# Shaping a minibinder against a DUF2267 protein

The target is a DUF2267 domain-containing protein from Actinomycetes. Its binding site combines a loop near the start of the chain with a neighbouring helical surface, and a 63-residue minibinder meets it with two helices.

Target sequence: MQHDEFIGQVQSRAKLSSRGDAERATRAVLETLGQRIPEGLAENVAAQLPHEIGEHLRRVIVAGGQGTGERFGRQEFITRVAERAGVDEQHAAYLARVVFEVVGEATSGGLMGKIRKSLPEDLEWLVTAGSRGKAEE

Starting binder sequence: MTAKERYEIAEARFYRAYRRFMRAQRRAARDPGGQRERDRAERRYRRAQRRFIKAFFDYFTLQ

Folding the sequences together gives this model.
Amino acid sequence: MQHDEFIGQVQSRAKLSSRGDAERATRAVLETLGQRIPEGLAENVAAQLPHEIGEHLRRVIVAGGQGTGERFGRQEFITRVAERAGVDEQHAAYLARVVFEVVGEATSGGLMGKIRKSLPEDLEWLVTAGSRGKAEE
Amino acid sequence: MTAKERYEIAEARFYRAYRRFMRAQRRAARDPGGQRERDRAERRYRRAQRRFIKAFFDYFTLQ
């Protein structure tokens, strides 16, 4: 999946009125994800994404420092996405789910499953369902 | 009405308002006389978006 296709999918699925909004949402979610998950997992995910998209994960791996990710829960995850994207927390939760759907379609080798296992249980719903809710329906 | 039904109704309204706004945006880009229609469609889109996001949050996070 190419960069323009990735951003186009985010914009189309989230019904965002501009490409800039889709780019900001993508960056916000992936930077926050990169802070939360182990360094090795974040690099594996980034390697399967378009280069510019994967850099959002890689940039924060270096800043995160310890290789195991920061420990924070659902509320802090949503708060960080909201701050980075410039939206309220309900919007941030919605945007995060859309971006994770697109990441799941852009990646393989069970990486989304590893992400789900790395996240707090109350965040699992962000990564287990499609935009309509159910990947396994 | 269930939370699922409220979400689905809000989703349909949001998608319709989105399509109308994007169309109005394209028309206004070609014809300056379309600005009033574009502004009205944007207000409807933003309202529908807020309602959809609340319905999404209620259905998927409070259950």
């Amino acid at each position: 999946m190419q960069h323009d296709e990735f951003i186009g999918q985010v914009q189309s699925r989230a019904k965002l009125s501009s490409r800039g909004d889709a780019e900001r949402a993508t960056r916000a979610v992936l930077e926050t994800l990169g802070q939360r998950i182990p360094e090795g997992l974040a690099e594996n995910v980034a390697a399967q994404l378009p280069h510019e998209i994967g850099e959002h994960l890689r940039r924060v791996i270096v800043a995160g420092g310890q290789g195991t990710g920061e420990r924070f829960g659902r509320q802090e995850f949503i708060t960080r996405v909201a701050e980075r994207a410039g939206v309220d927390e309900q919007h941030a939760a919605y945007l995060a789910r859309v971006v994770f759907e697109v990441v799941g379609e852009a990646t393989s080798g069970g990486l989304m499953g590893k992400i789900r296992k790395s996240l707090p249980e109350d965040l699992e719903w962000l990564v287990t369902a499609g935009s309509r809710g159910k990947a396994e329906e | 009405m269930t939370a699922k039904e409220r979400y689905e109704i809000a989703e349909a309204r949001f998608y319709r308002a989105y399509r109308r706004f994007m169309r109005a945006q394209r028309r206004a880009a070609r014809d300056p006389g379309g600005q009033r229609e574009r502004d009205r469609a944007e207000r409807r889109y933003r309202r529908a978006q807020r309602r959809f996001i609340k319905a999404f949050f209620d259905y998927f996070t409070l259950q």

Nothing here comes from an experiment: all structures and effects on binding are computed predictions.

## Candidate 1

Problem: On binder helix 1, E11 forms a salt bridge with target R132, and M22 rests on target S17. True or false: the E11F, M22E variant is predicted to outperform the starting design.

Solution: False, it is predicted to underperform by a wide margin. F11 trades the salt bridge for packing against target K15, and E22 finds no lasting partner. Binder Y18 also loses target L16, and binder F21 loses S17. A loosened hold on the loop is the likely cause, though neither mutation can be blamed alone.

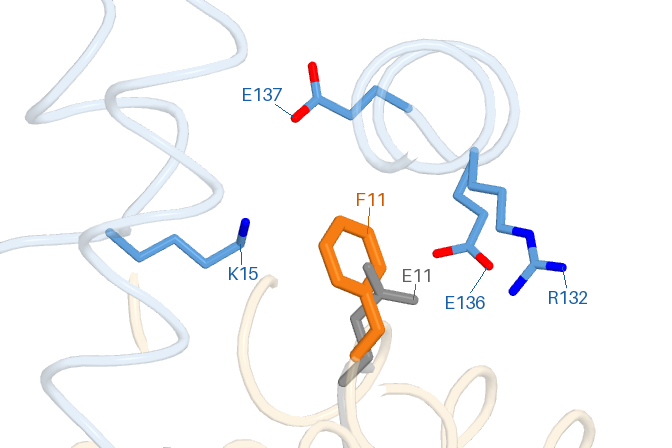
E11F near target K15 and R132, with the old side chain gray, the new one orange and target residues blue. These views use one predicted model apiece and draw its polar contacts as dashes; the text counts only contacts that most of the models share.

## Candidate 2

Problem: Binder Y18, on helix 1, lies against target K15 and L16 and hydrogen-bonds to the L16 backbone. What would you expect from Y18D?

Solution: Expect much weaker binding. The binder can no longer be placed reliably on the target. Aspartate probably lacks both the ring surface to cover the loop and the reach to bond with its backbone.

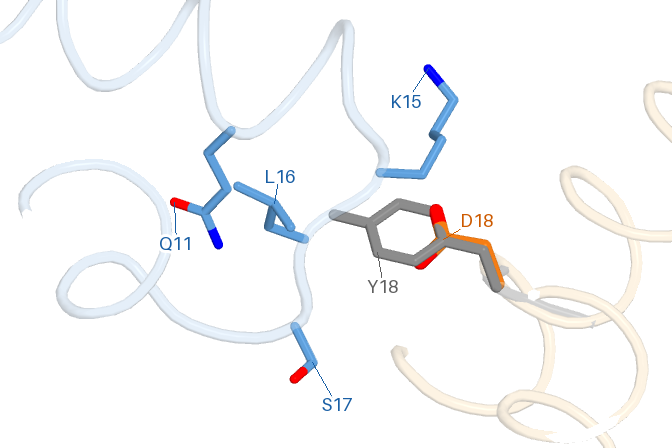
Y18D, laid onto the earlier design's pose, near target K15, L16 and S17.

## Candidate 3

Problem: Y18T replaces the same loop-binding tyrosine, while Q25R changes a helix 1 residue that only grazes target S17. What consequence do they have for binding?

Solution: Predicted binding becomes far weaker, and no dependable bound arrangement emerges. Threonine keeps a hydroxyl, but probably holds it too close to the helix to replace tyrosine's. Q25R may also contribute.

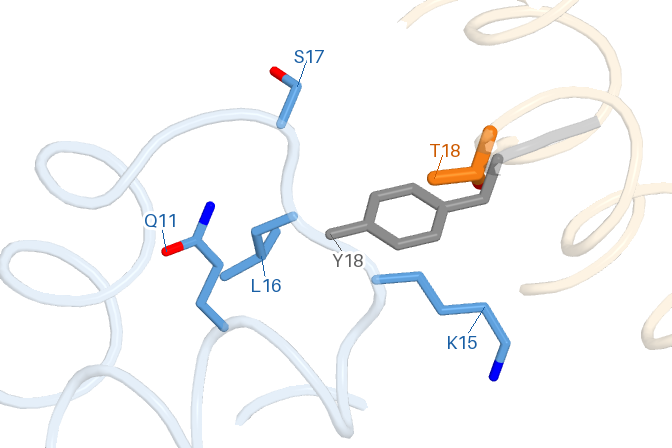
Y18T beside target Q11, K15, L16 and S17.

## Candidate 4

Problem: On binder helix 2, Q49 leans on target H91, and F52 on target Y94. Comment on whether Q49T with F52W favours or disfavours binding.

Solution: The pair strongly disfavours predicted binding, leaving the binder's position uncertain. Tryptophan may be too bulky beside Y94, or the shorter, branched threonine may suit this stretch of helix poorly. The two effects cannot be separated.

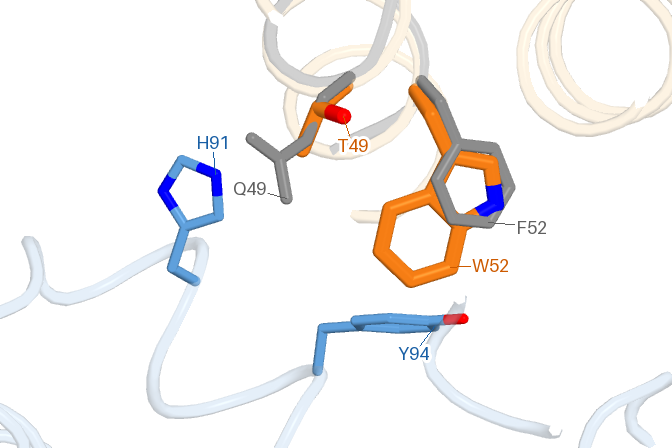
F52W and Q49T, laid onto the earlier design's pose, with target H91 and Y94.

## Candidate 5

Problem: Binder M22 sits against target S17 in the loop. Is M22Y alone an upgrade over the best design so far?

Solution: No, it is a predicted downgrade. Y22 keeps no stable contact with the target. Flexible methionine can presumably settle against the small serine in a way that a rigid ring cannot.

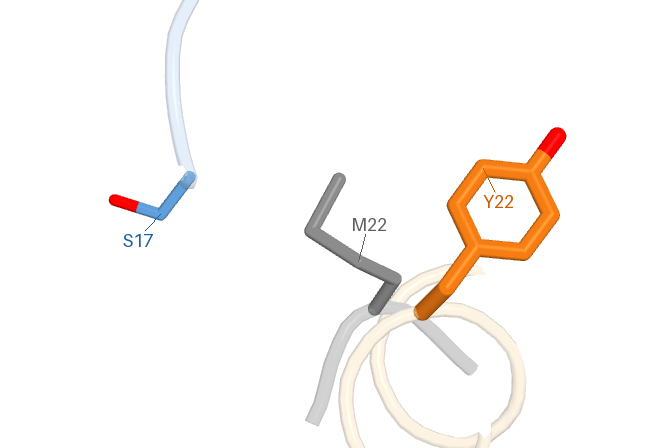
M22Y beside target S17.

## Candidate 6

Problem: Binder R46, on helix 2, only brushes target S17. Characterise the binding outcome of R46W.

Solution: Predicted binding is essentially unchanged, so the starting design stays. W46 also just brushes S17, which suggests a peripheral position. Elsewhere, binder E11 gains a salt bridge with target K15 and binder F56 reaches target A93, without evident benefit.

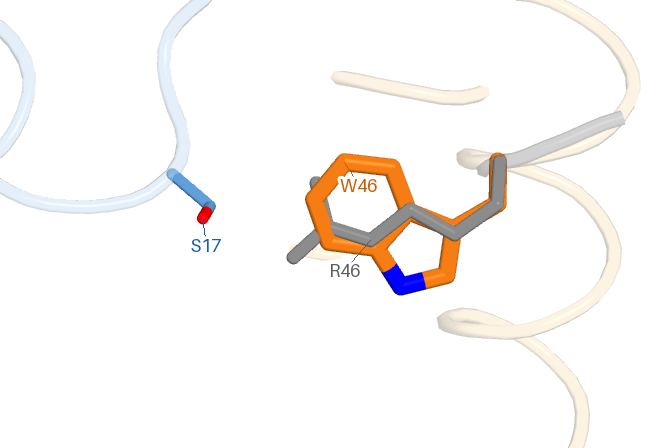
R46W near target S17.

## Candidate 7

Problem: Near the end of binder helix 2, T61 nestles against target R74 and W125. True or false: T61V is predicted to outperform the best design so far.

Solution: True, it is predicted to bind better, and T61V is carried forward. V61 keeps both contacts and adds a hydrogen bond from its backbone to R74, while binder F56 gains target A93. Swapping a hydroxyl for a methyl preserves the shape and probably better suits the tryptophan ring and arginine's hydrocarbon stem.

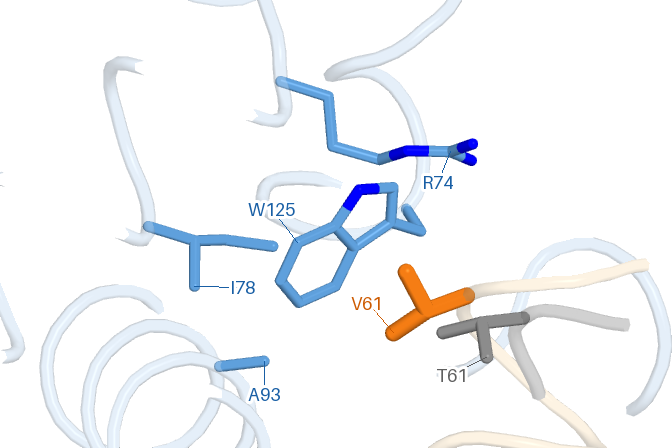
T61V among target R74, I78, A93 and W125.

## Candidate 8

Problem: Binder Y15, on helix 1, lies against target K15, and binder V61 holds target R74 and W125. What would you expect from Y15L with V61W?

Solution: Expect roughly unchanged binding; neither mutation is kept. L15 still meets K15. W61 extends its packing to target I78 and A93 but loses the backbone hydrogen bond, and binder F60 gains W125. Gains and losses may cancel, so broader contact need not mean a better design.

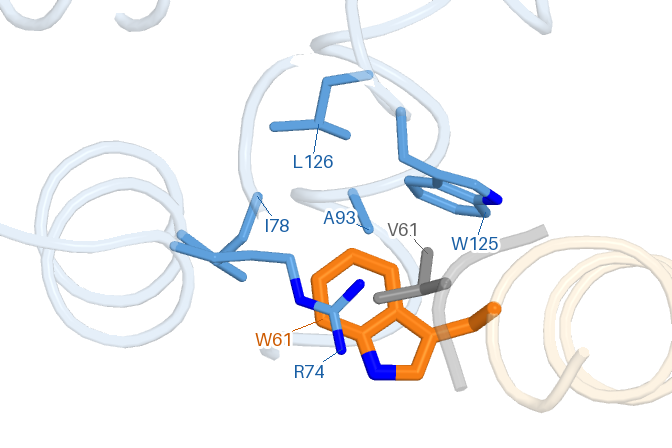
V61W among target R74, I78, A93 and W125.

## Candidate 9

Problem: Binder F56, on helix 2, sits among target A93, Y94, R97 and W125, while binder R46 skims target S17. What consequence do R46T and F56I have for binding?

Solution: Modelled binding becomes much weaker. I56 retains only R97 and W125, and T46 grazes target K15. The binder shifts: its Y7 and E11 engage R97, while its F14, Y15 and Y18 all lose their packing on K15. Removing the ring plausibly unseats it, although R46T may share the blame.

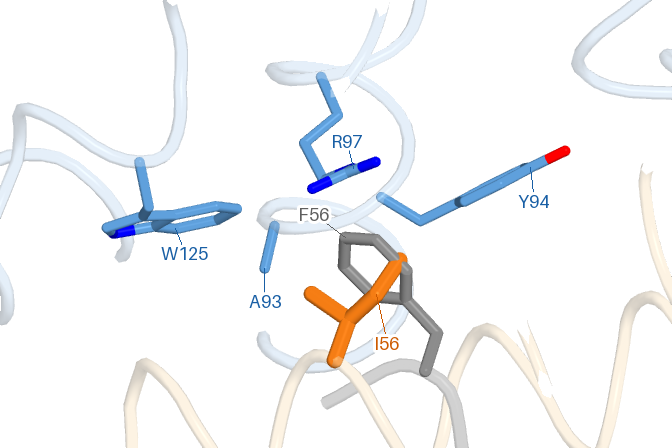
F56I facing target A93, Y94, R97 and W125.

## Candidate 10

Problem: Binder Y15 rests on target K15, and binder F60, late in helix 2, on target R97. Comment on whether Y15D with F60I favours or disfavours binding.

Solution: The pair favours predicted binding, and both mutations join T61V. D15 keeps the packing against K15 and adds a salt bridge to it, while I60 meets target W125 instead of R97. Either the charge pairing or the new hydrophobic fit could explain the gain.

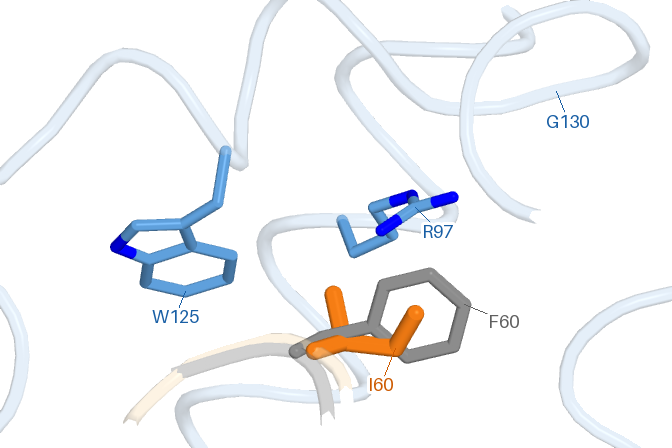
F60I near target R97 and W125.

## Candidate 11

Problem: On binder helix 1, F14 contacts target K15, and M22 contacts target S17. Is F14N with M22Y an upgrade over the best design so far?

Solution: No, the prediction is a downgrade. N14 still touches K15, and binder Q49 gains a hydrogen bond to the K15 backbone, but Y22 again has no steady partner. Since M22Y is unfavourable alone, it may account for the loss, leaving the effect of F14N unclear.

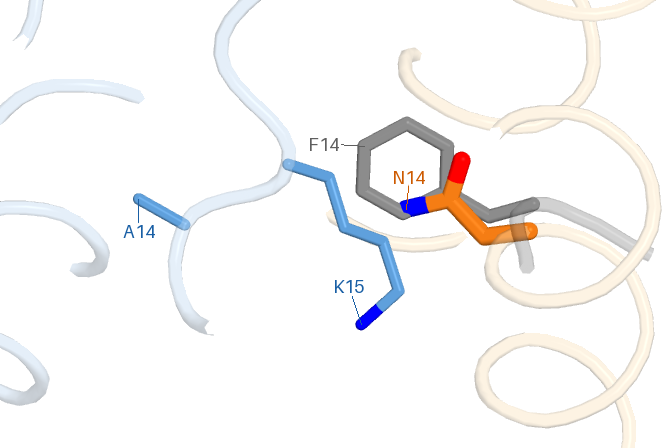
F14N beside target A14 and K15.

## Candidate 12

Problem: On binder helix 2, Q49 now only grazes target H91, and Y59 scarcely reaches target K134. Characterise the binding outcome of Q49N with Y59D.

Solution: Computed binding is impaired. N49 remains at the fringe of H91, and D59 makes no lasting contact. These small contact changes do not explain the result, though asparagine and aspartate both tend to destabilise helices.

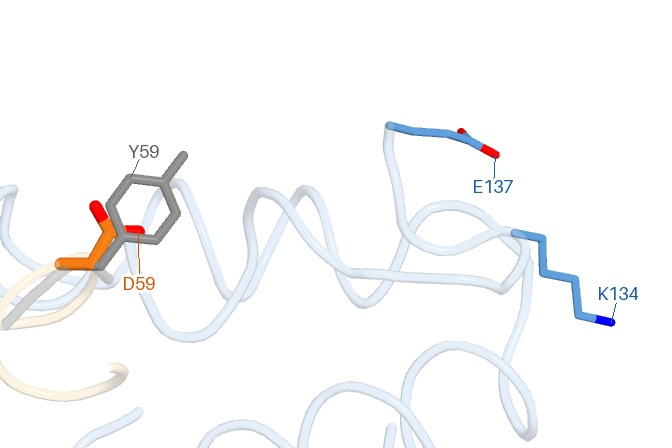
Y59D with target K134 and E137.

## Candidate 13

Problem: Binder Y18 grips target K15 and L16, while binder R46 lies at the edge of target S17. True or false: the Y18V, R46I variant is predicted to outperform the best design so far.

Solution: False, it is predicted to fall far short. V18 touches K15 but loses both the packing and the hydrogen bond with L16, and I46 has no stable contact. Because position 46 tolerates tryptophan and every replacement of Y18 fares poorly, the missing tyrosine is the likelier cause.

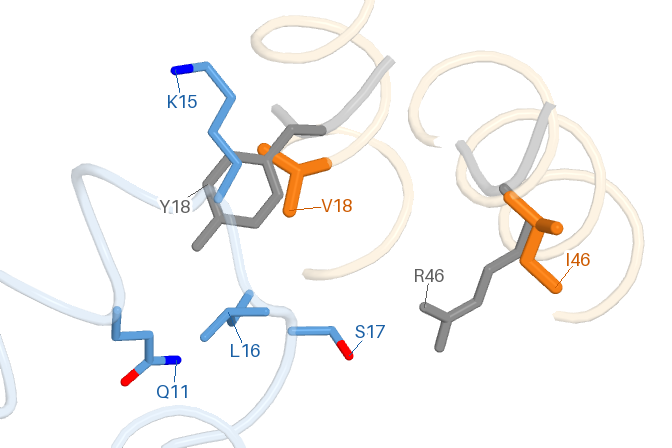
Y18V and R46I around target K15, L16 and S17.

## Candidate 14

Problem: Binder R30, on helix 1, has no regular target partner, while I53, on helix 2, meets target Q90, H91 and Y94. What would you expect from R30H with I53N?

Solution: Expect stronger binding; both mutations are carried forward. H30 stays off the interface, N53 keeps Q90 and H91 but gives up Y94, and binder K54 now settles against Q90. An amide may suit these polar neighbours better than isoleucine, but no new hydrogen bond appears, and R30H could contribute indirectly.

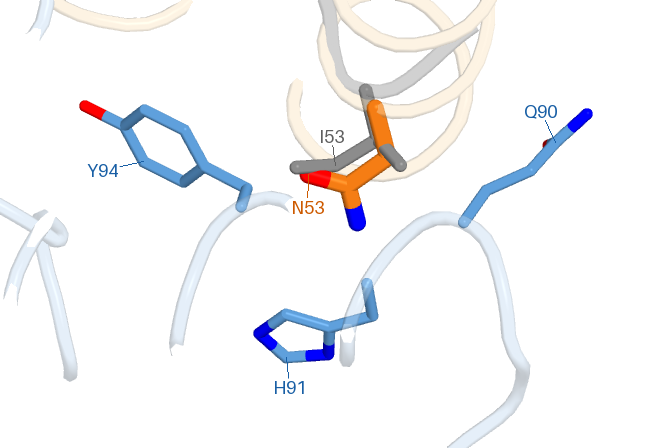
I53N facing target Q90, H91 and Y94.

## Candidate 15

Problem: Binder Q25 lightly touches target S17, and binder F56 lies among target A93, Y94, R97 and W125. What consequence do Q25S and F56K have for binding?

Solution: Predicted binding becomes far weaker, with no trustworthy placement of the binder. Lysine would put a positive charge in a largely hydrophobic spot beside R97. That seems more damaging than shortening the peripheral Q25, although neither mutation is tried alone.

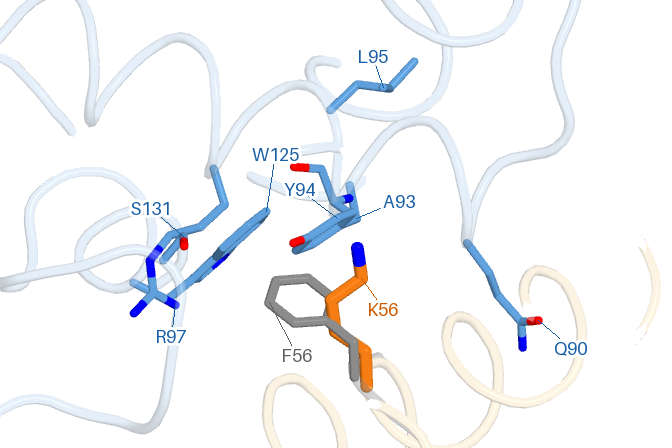
F56K, laid onto the earlier design's pose, among target A93, Y94, R97 and W125.

## Candidate 16

Problem: The ring of binder F56 spans target A93, Y94, R97 and W125. Comment on whether F56I by itself favours or disfavours binding.

Solution: It disfavours predicted binding. I56 keeps only Y94, and binder I60 moves from W125 to R97. Hydrophobicity alone appears insufficient here: a broad, flat ring probably bridges these residues as a smaller, branched side chain cannot.

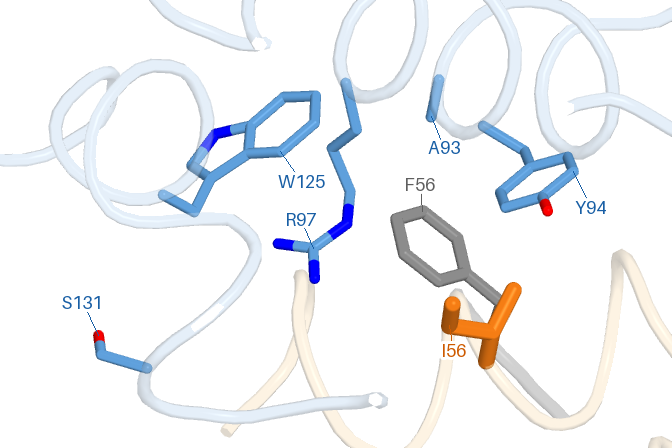
F56I beside target A93, Y94, R97 and W125.

## What this target wants

The best design overall is candidate 14, which carries Y15D, R30H, I53N, F60I and T61V. It is predicted to bind far better than the starting design, and its interface is modelled with confidence.

Final binder sequence: MTAKERYEIAEARFDRAYRRFMRAQRRAAHDPGGQRERDRAERRYRRAQRRFNKAFFDYIVLQ

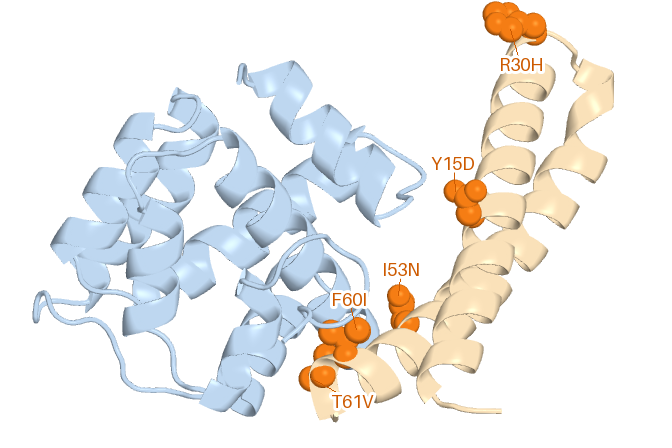
The final complex, with the target pale blue, the binder pale orange and side chains that differ from the start shown as orange spheres.

At the target's K15–S17 loop, the predictions favour tyrosine at binder position 18, for packing and a bond to the loop's backbone, and flexible methionine at 22. Binder F14, F21 and Y45 complete this patch. Aspartate at 15 is favoured together with isoleucine at 60, although its salt bridge does not persist in the final model.

On the target's helical surface, the predictions favour phenylalanine at binder position 56, supported by F52 and F57, with compact hydrophobic residues at 60 and 61 against target W125. Polar asparagine at 53, introduced alongside R30H, appears to suit target Q90 and H91.

The predictions argue against short side chains at binder position 18, tyrosine at 22, and isoleucine or lysine at 56. They also disfavour the pairs E11F with M22E, Q49T with F52W, and Q49N with Y59D. Extra bulk at 46 or 61 brings no clear predicted gain.